The target is an M67 family metallopeptidase from Candidatus Bathyarchaeota archaeon, possibly one domain of the full protein.

Target sequence: MYESWDTDFIVKMSLDQVNLLIEEARRKFPIEICGGLFGIINGKEVLVKKISFLRNVLASRELFEVDPEEFLAEFIKSEREGLQHIGFFHSHPGTTEPSKIDLKFMELWPGTIWLIISSLNRNIAAYRIVNGKLRLVYIRILHV
Starting binder, 64 residues: MDDDLDPEELEKLRELLKQLFRFAMSSGNWEQSAKQWREILRQFKSYAREVLERAKEEKAKEQQ

Folding the sequences together gives this model.
Amino acid sequence: MYESWDTDFIVKMSLDQVNLLIEEARRKFPIEICGGLFGIINGKEVLVKKISFLRNVLASRELFEVDPEEFLAEFIKSEREGLQHIGFFHSHPGTTEPSKIDLKFMELWPGTIWLIISSLNRNIAAYRIVNGKLRLVYIRILHV
Amino acid sequence: MDDDLDPEELEKLRELLKQLFRFAMSSGNWEQSAKQWREILRQFKSYAREVLERAKEEKAKEQQ
């Protein structure tokens, strides 16, 4: 399956947010980081307002599982702040492409954004599932 | 902050999330497992909305 773009959908992030994700992924290498993304969803635009690092209960180089108690706490706190759950992030050692297991998780969280960070290559990609197909999502860096 | 939420409702939300996050590696029948997973996700979203709306209503009454 080749990757294609969701050309009308944009994820907005600050440079500080992107750098935070990349630096934490490198700091925790070889353990994968993971967590939740919260913010404002406005049609085809998503603004990331909060990044919540959550414990990876598997502590694995190839797999991740967020701590459900930490996720619930962050979900409730974010909703009370007026922020919606946008999606998730996790890191890989080398590639920003989803694994087969990642794709299964993405299919089970319809409509969410998935950020994958490469620890060693220091890059990031965003994805979503649209009509059962994997799509790359453009990340627009905000200058604030 | 969570102090104004019903402990029993919070525990139910917690259990639903535990099921969701532990689910992916547990079954050899993926199609049936995915169907069950999506139902649990629906229950979590629906119940979480109810819990949070109830908490908002209680706060509004206290401020009147």

All structures and all changes in binding described here were computed, not measured in a laboratory.

The first round makes the edit D2Y + D3E in the binder's N-terminal loop. The result is a better predicted binder, and it becomes the reference. The starting design has no dependable predicted pose, so there are no earlier contacts to compare. In the new model, binder Y2 hydrogen-bonds to target E69 and rests against target A73 and I76, while binder E3 touches nothing steadily. Tyrosine probably suits this spot because it offers both an aromatic ring and a polar group.

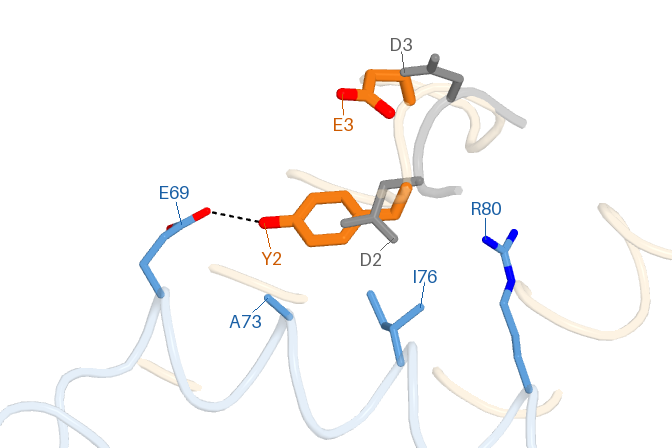
Close-up of D2Y and D3E near target E69, A73, I76 and R80, with old side chains gray, new ones orange and target residues blue. These views use one predicted model apiece and draw its polar contacts as dashes; the text follows the consensus of the predictions, so the two can differ.

The next round edits four positions in the binder's first helix: R14I + F23W + A24P + M25Y. It is predicted to strengthen binding, and all four edits join the reference. I14 gives up arginine's salt bridge with target E69 but still lies against target E69 and L72. W23 gains target L108, and P24 gains target K104, F105 and L108. Y25 widens M25's single contact with target L63 to include L58, F64, I101 and F105, and its side chain hydrogen-bonds to the backbone of F64. The added nonpolar and aromatic contact likely outweighs the lost charge pair, though the four edits are not separated.

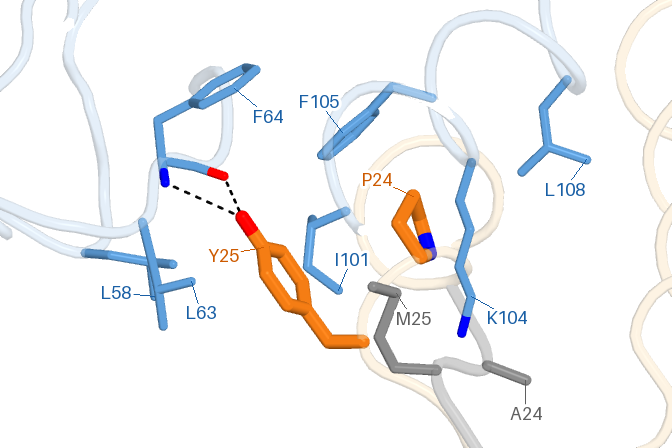
Close-up of M25Y and A24P beside target L58, L63, F64, I101, K104, F105 and L108.

I14A + L20T + F21Y come next in the first helix, with F44Y in the second. This is expected to hurt binding badly, so the reference stays. The variant has no reliable pose, and only the old contacts can be read: I14 on target E69 and L72, L20 on W109, F44 on L72 and F75, and F21 on E65, V66, P68, F71, F88 and W109. All four edits make a nonpolar side chain smaller or more polar, which may be poorly tolerated here.

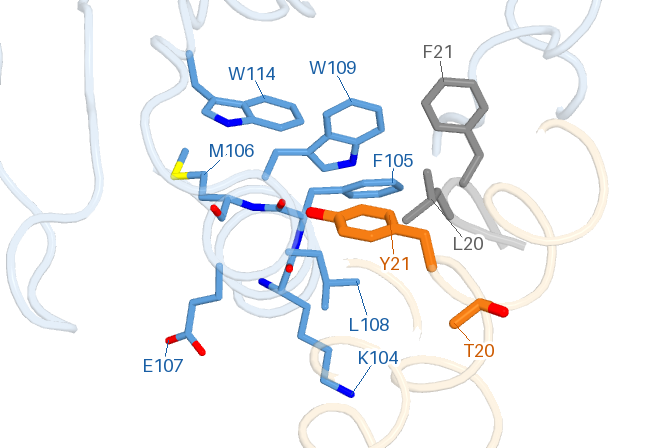
Close-up of F21Y and L20T, laid onto the earlier design's pose, near target F105, L108 and W109.

The following round combines Y2H + I14Y + F21A + R49K. It is a far poorer predicted binder, and the reference is kept. A21 holds target P68 and gains F64, but loses E65, V66, F71, F88 and W109. Nearby, binder L20 leaves target W109 and binder R22 loses its salt bridge with target E65. H2 stays near target A73 and I76 without the hydrogen bond Y2 made to the A73 backbone. Y14 keeps I14's contacts, and residue 49 has none before or after. Alanine is probably too small to replace phenylalanine at position 21, but the round does not isolate it.

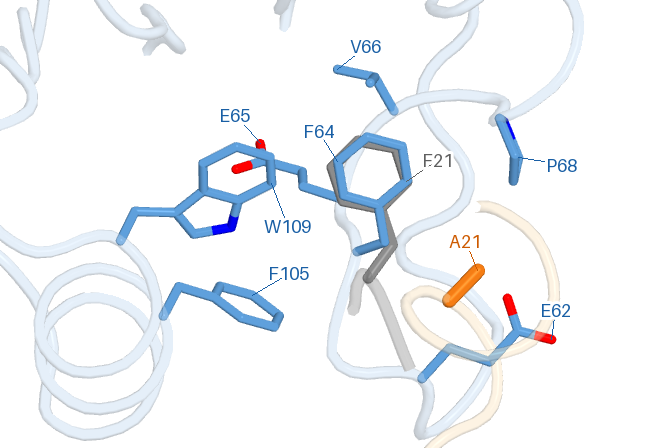
Close-up of F21A near target F64, E65, V66, P68 and W109.

D4N + F21Y + P24Y + W37F spans the loop and both helices. Binding is predicted to weaken greatly, and the reference does not change. The model again gives no trustworthy placement. In the reference, D4 forms a salt bridge with target R80, P24 meets target K104, F105 and L108, and W37 touches target L108. Asparagine carries no charge, so it cannot keep the salt bridge; how much that matters beside the other three edits is unknown.

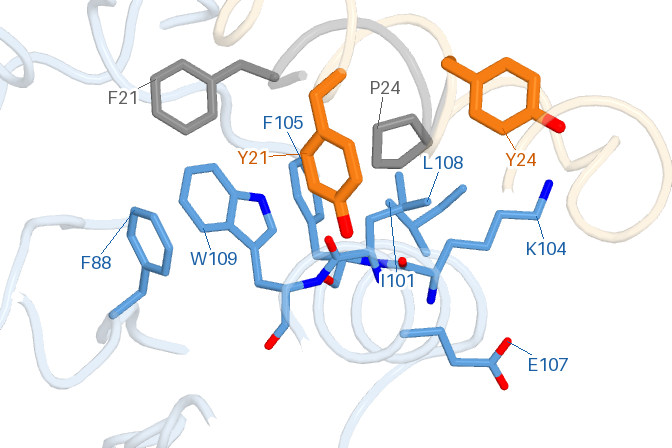
Close-up of F21Y and P24Y, laid onto the earlier design's pose, near target F88, I101, K104, F105 and L108.

The next edit is M1Q + W37G, at the start of the loop and in the second helix. It is a far better predicted binder and becomes the reference. M1's contact with target A73 gives way to a hydrogen bond from the backbone of Q1 to target R80, so the glutamine side chain is not what makes it. G37 leaves only a faint touch on target L108, where W37 sat firmly. Its neighbor R38 now reaches L108 and hydrogen-bonds to the backbone of target E107. Removing the bulky tryptophan may make room for R38, but the contacts do not fully account for so large a gain.

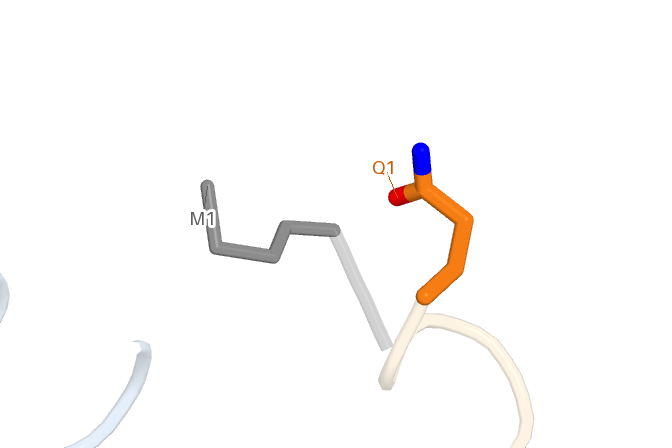
Close-up of M1Q, with the old binder laid onto the new pose; no target residue is close enough to be drawn.

L5Y + L10F + L13M + F44I swaps one nonpolar or aromatic residue for another at three sites and adds a polar group at the fourth. The outcome is a much poorer predicted binder, and the reference stands. Y5 loses L5's hold on target I76, and I44 loses target F75 and keeps only a light touch on L72. M13 still meets L72. F10 gains firm contact with target L72, A73 and I76, but binder Y2 drops both A73 and I76. The larger ring at position 10 may crowd out Y2, making the new contact a poor trade.

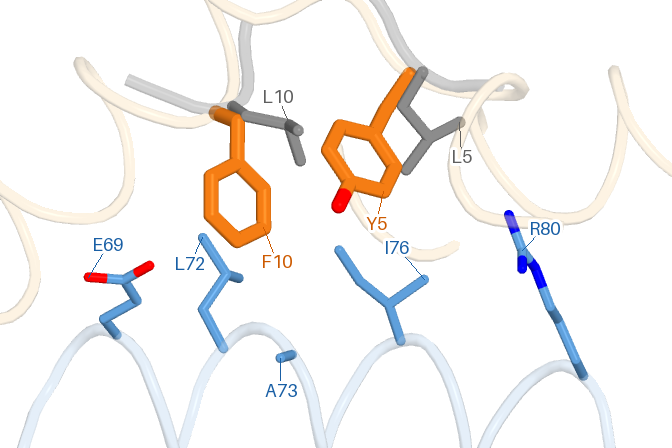
Close-up of L10F and L5Y near target E69, L72, A73, I76 and R80.

K18E + R38Y changes one residue in each helix. It is predicted to weaken binding, and the reference is retained. E18 still rests on target P68, as K18 did. Y38 keeps target P110 but loses L108 and the hydrogen bond to the E107 backbone. The missing L108 contact is a plausible cause, although the reversed charge at position 18 could also contribute.

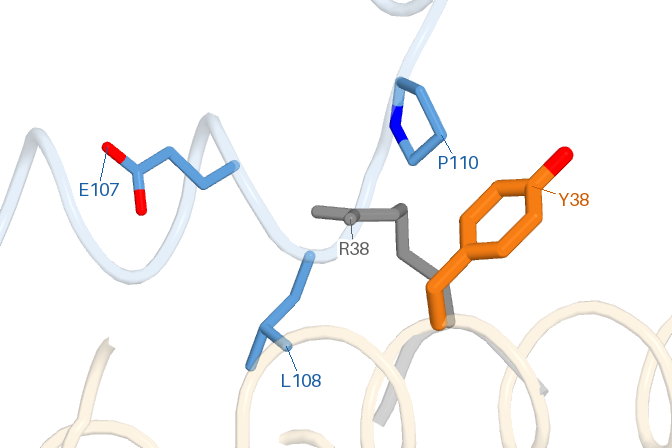
Close-up of R38Y near target E107, L108 and P110.

L5I + W30S + K45R + E57A is next. Predicted binding is essentially unchanged, and the edits are not carried forward. I5 keeps target I76. S30 loses everything W30 had, namely contact with target K104 and E107 and a hydrogen bond to E107. R45 lightly touches target W109 and T112, and residue 57 makes no steady contact either way. Binder F21, W23 and Y25 gain target E65, K104 and L63 in turn, which may offset the loss at position 30.

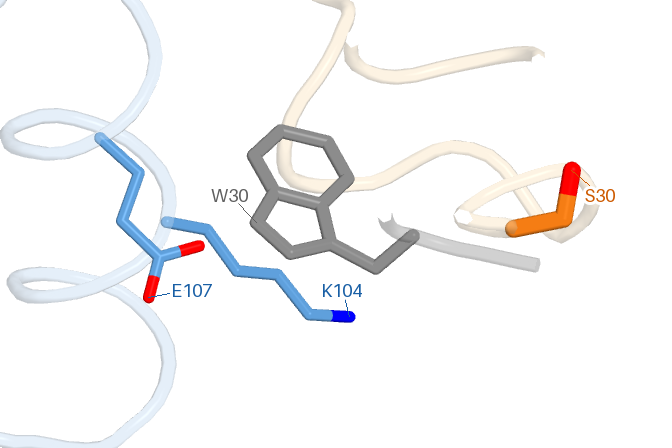
Close-up of W30S near target K104 and E107.

R22H + P24I alters two first-helix positions. Binding is expected to suffer severely, and the reference remains. H22 loses the salt bridge with target E65. I24 keeps target F105 and L108 but not K104. The disturbance spreads: binder F21 loses target F71 and F88, and binder Y25 loses F105. Histidine carries a positive charge less dependably than arginine, so the broken pairing with E65 is a likely contributor.

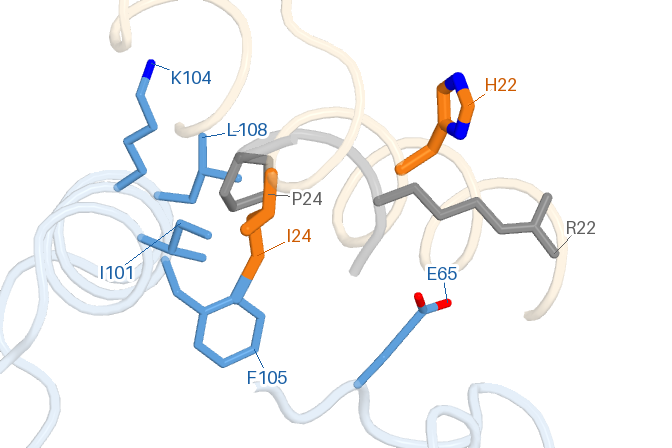
Close-up of P24I and R22H near target E65, I101, K104, F105 and L108.

D4F + L17F + K18N + R22A produces a far poorer predicted binder, and the reference is unchanged. No pose can be relied on. The edits replace D4, paired with target R80; L17, set against target P68, F71 and L72; K18, on P68; and R22, paired with E65. Both salt bridges become impossible with the new side chains, a reasonable partial explanation.

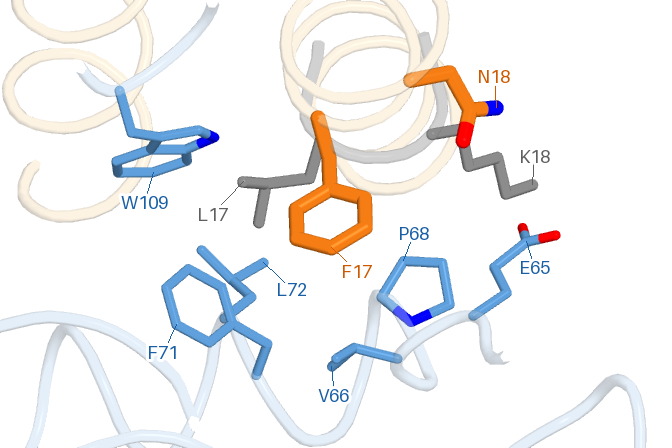
Close-up of L17F and K18N near target E65, V66, P68, F71 and L72.

Q1M + L17K + F21V + Y25F reverts the first residue and changes three in the first helix. It is predicted to weaken binding greatly, and the reference holds. The predicted placement is again too uncertain to read. L17K puts a charge where leucine met nonpolar target residues, F21V removes a ring, and phenylalanine at position 25 cannot make the side-chain hydrogen bond to the F64 backbone. Any of these could hurt, and the round cannot rank them.

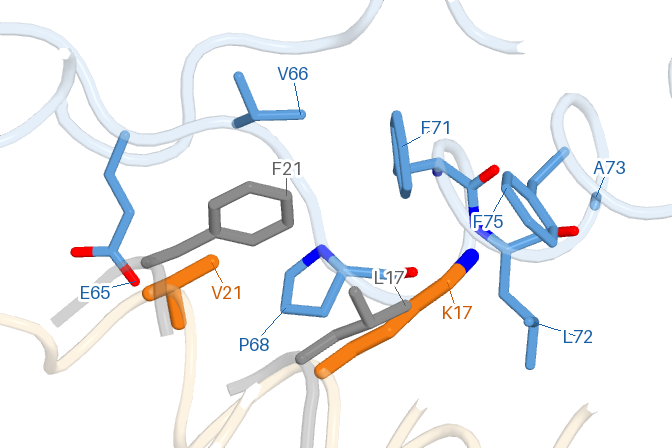
Close-up of F21V and L17K, laid onto the earlier design's pose, near target E65, V66, P68, F71 and L72.

K18R + S27A + R38L + K45R follows. It is a better predicted binder and becomes the reference. R18 keeps K18's contact with target P68, A27 touches nothing steadily, and R45 lightly meets target W109 and T112. L38 loses arginine's hydrogen bond to the E107 backbone but keeps target L108 and P110. Leucine probably suits that nonpolar pair, though credit is shared among four edits.

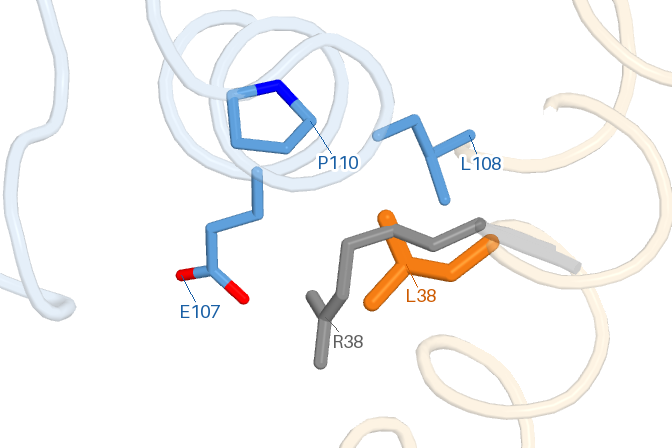
Close-up of R38L near target E107, L108 and P110.

W30Y + L52Y places two tyrosines in the second helix. The prediction is much weaker binding, and the reference stays in place. Y30 keeps target K104 but loses L108 and the hydrogen bond to E107. Y52 keeps target E79 but loses I76. Since W30S came in a round with little net change, the lost nonpolar contact at position 52 may matter more, but this is not settled.

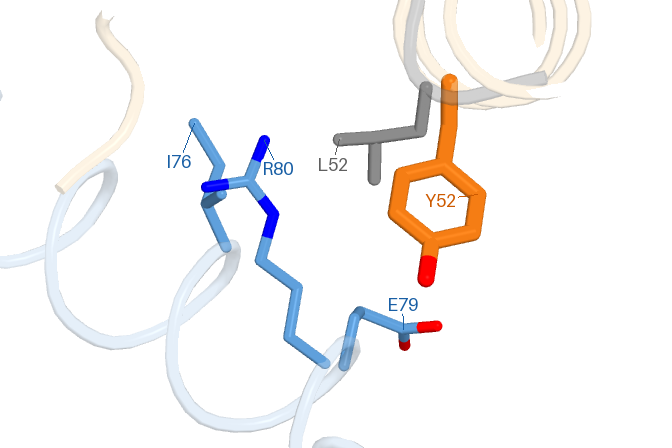
Close-up of L52Y near target I76, E79 and R80.

L5S + F21H + L38E + R45Y makes three nonpolar contact positions more polar. It is expected to hurt binding severely, and the reference survives. The pose is no longer dependable. L5 had met target I76, L38 had met L108 and P110, and F21 had covered V66, P68, F71, F88 and W109. Polar or charged groups against these largely nonpolar surfaces are a likely cause, with no single edit identifiable.

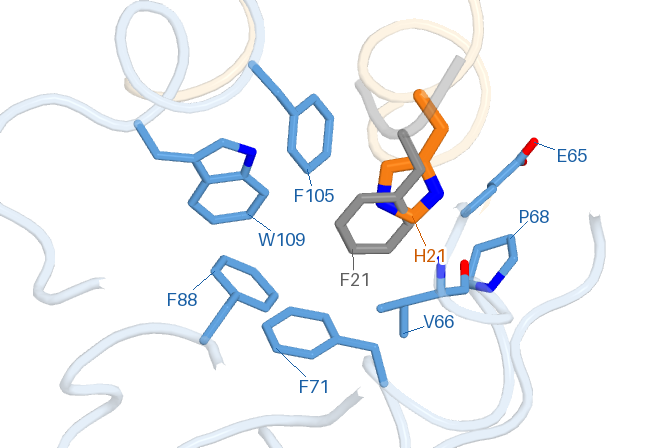
Close-up of F21H near target E65, V66, P68, F71, F88 and W109.

L10I + F21L + A48S + L52I makes mostly conservative swaps. Even so, it is a far poorer predicted binder, and the reference is not replaced. I10 gains firmer contact with target L72, S48 rests on F75, and I52 keeps both I76 and E79. L21, however, keeps only target V66 and P68, losing F71, F88 and W109. Leucine's lack of an aromatic ring may explain that loss, though the other edits remain possible contributors.

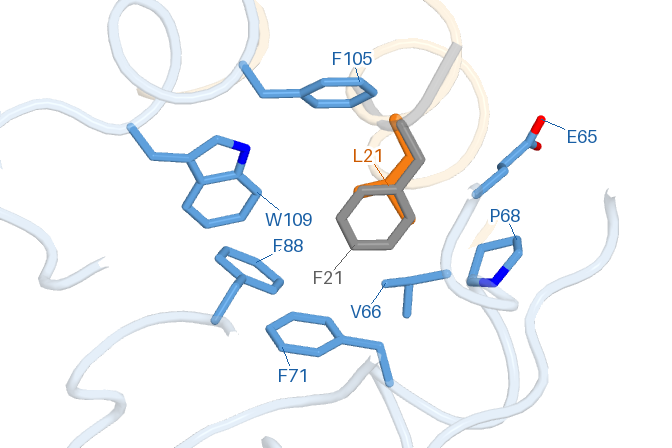
Close-up of F21L near target E65, V66, P68, F71, F88 and W109.

The best design overall is therefore the one set by K18R + S27A + R38L + K45R, on top of the three earlier sets of edits carried forward. It is a far better predicted binder than the start, with a confidently predicted interface.

Final binder: QYEDLDPEELEKLIELLRQLFRWPYSAGNWEQSAKQGLEILRQFRSYAREVLERAKEEKAKEQQ

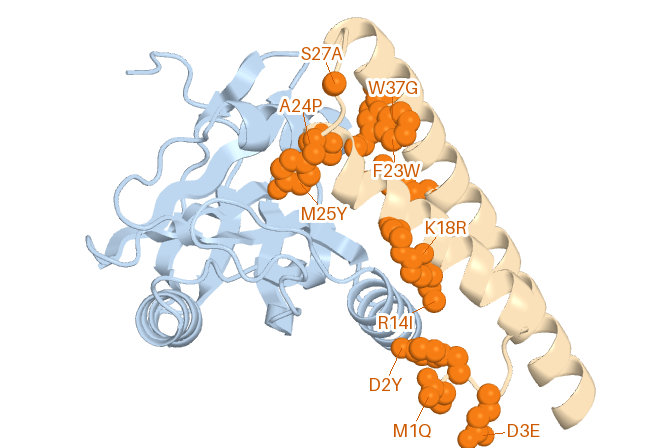
The whole final complex, target pale blue and binder pale orange, with side chains that differ from the start shown as orange spheres.

The predictions favor a binder whose first helix lays a nonpolar face on the target. F21 is its center, reaching target V66, P68, F71, F88 and W109. Tyrosine, alanine, valine, histidine and leucine there all appear in rounds that fared far worse, but never alone, so keeping phenylalanine is a strong suggestion rather than proof. Around it, L13, I14 and L17 cover target L72 and its neighbors, while F44 and L52 in the second helix reach F75 and I76. These positions call for well-fitted nonpolar side chains, and even similar replacements carry risk.

Charge belongs at the edges: D4 opposite target R80, and R22 opposite E65. Every round that removed either charge did far worse, always alongside other edits. Near target F105 and L108, the predictions favor W23, P24 and Y25, with leucine at 38 and a small residue at 37. In the loop, Y2 suits A73 and I76, and position 5 seems to accept leucine or isoleucine.

What to avoid is polar or charged side chains against the nonpolar patches, shrinking F21, and extra bulk that displaces a neighbor. A new contact is not enough if the residues beside it lose theirs.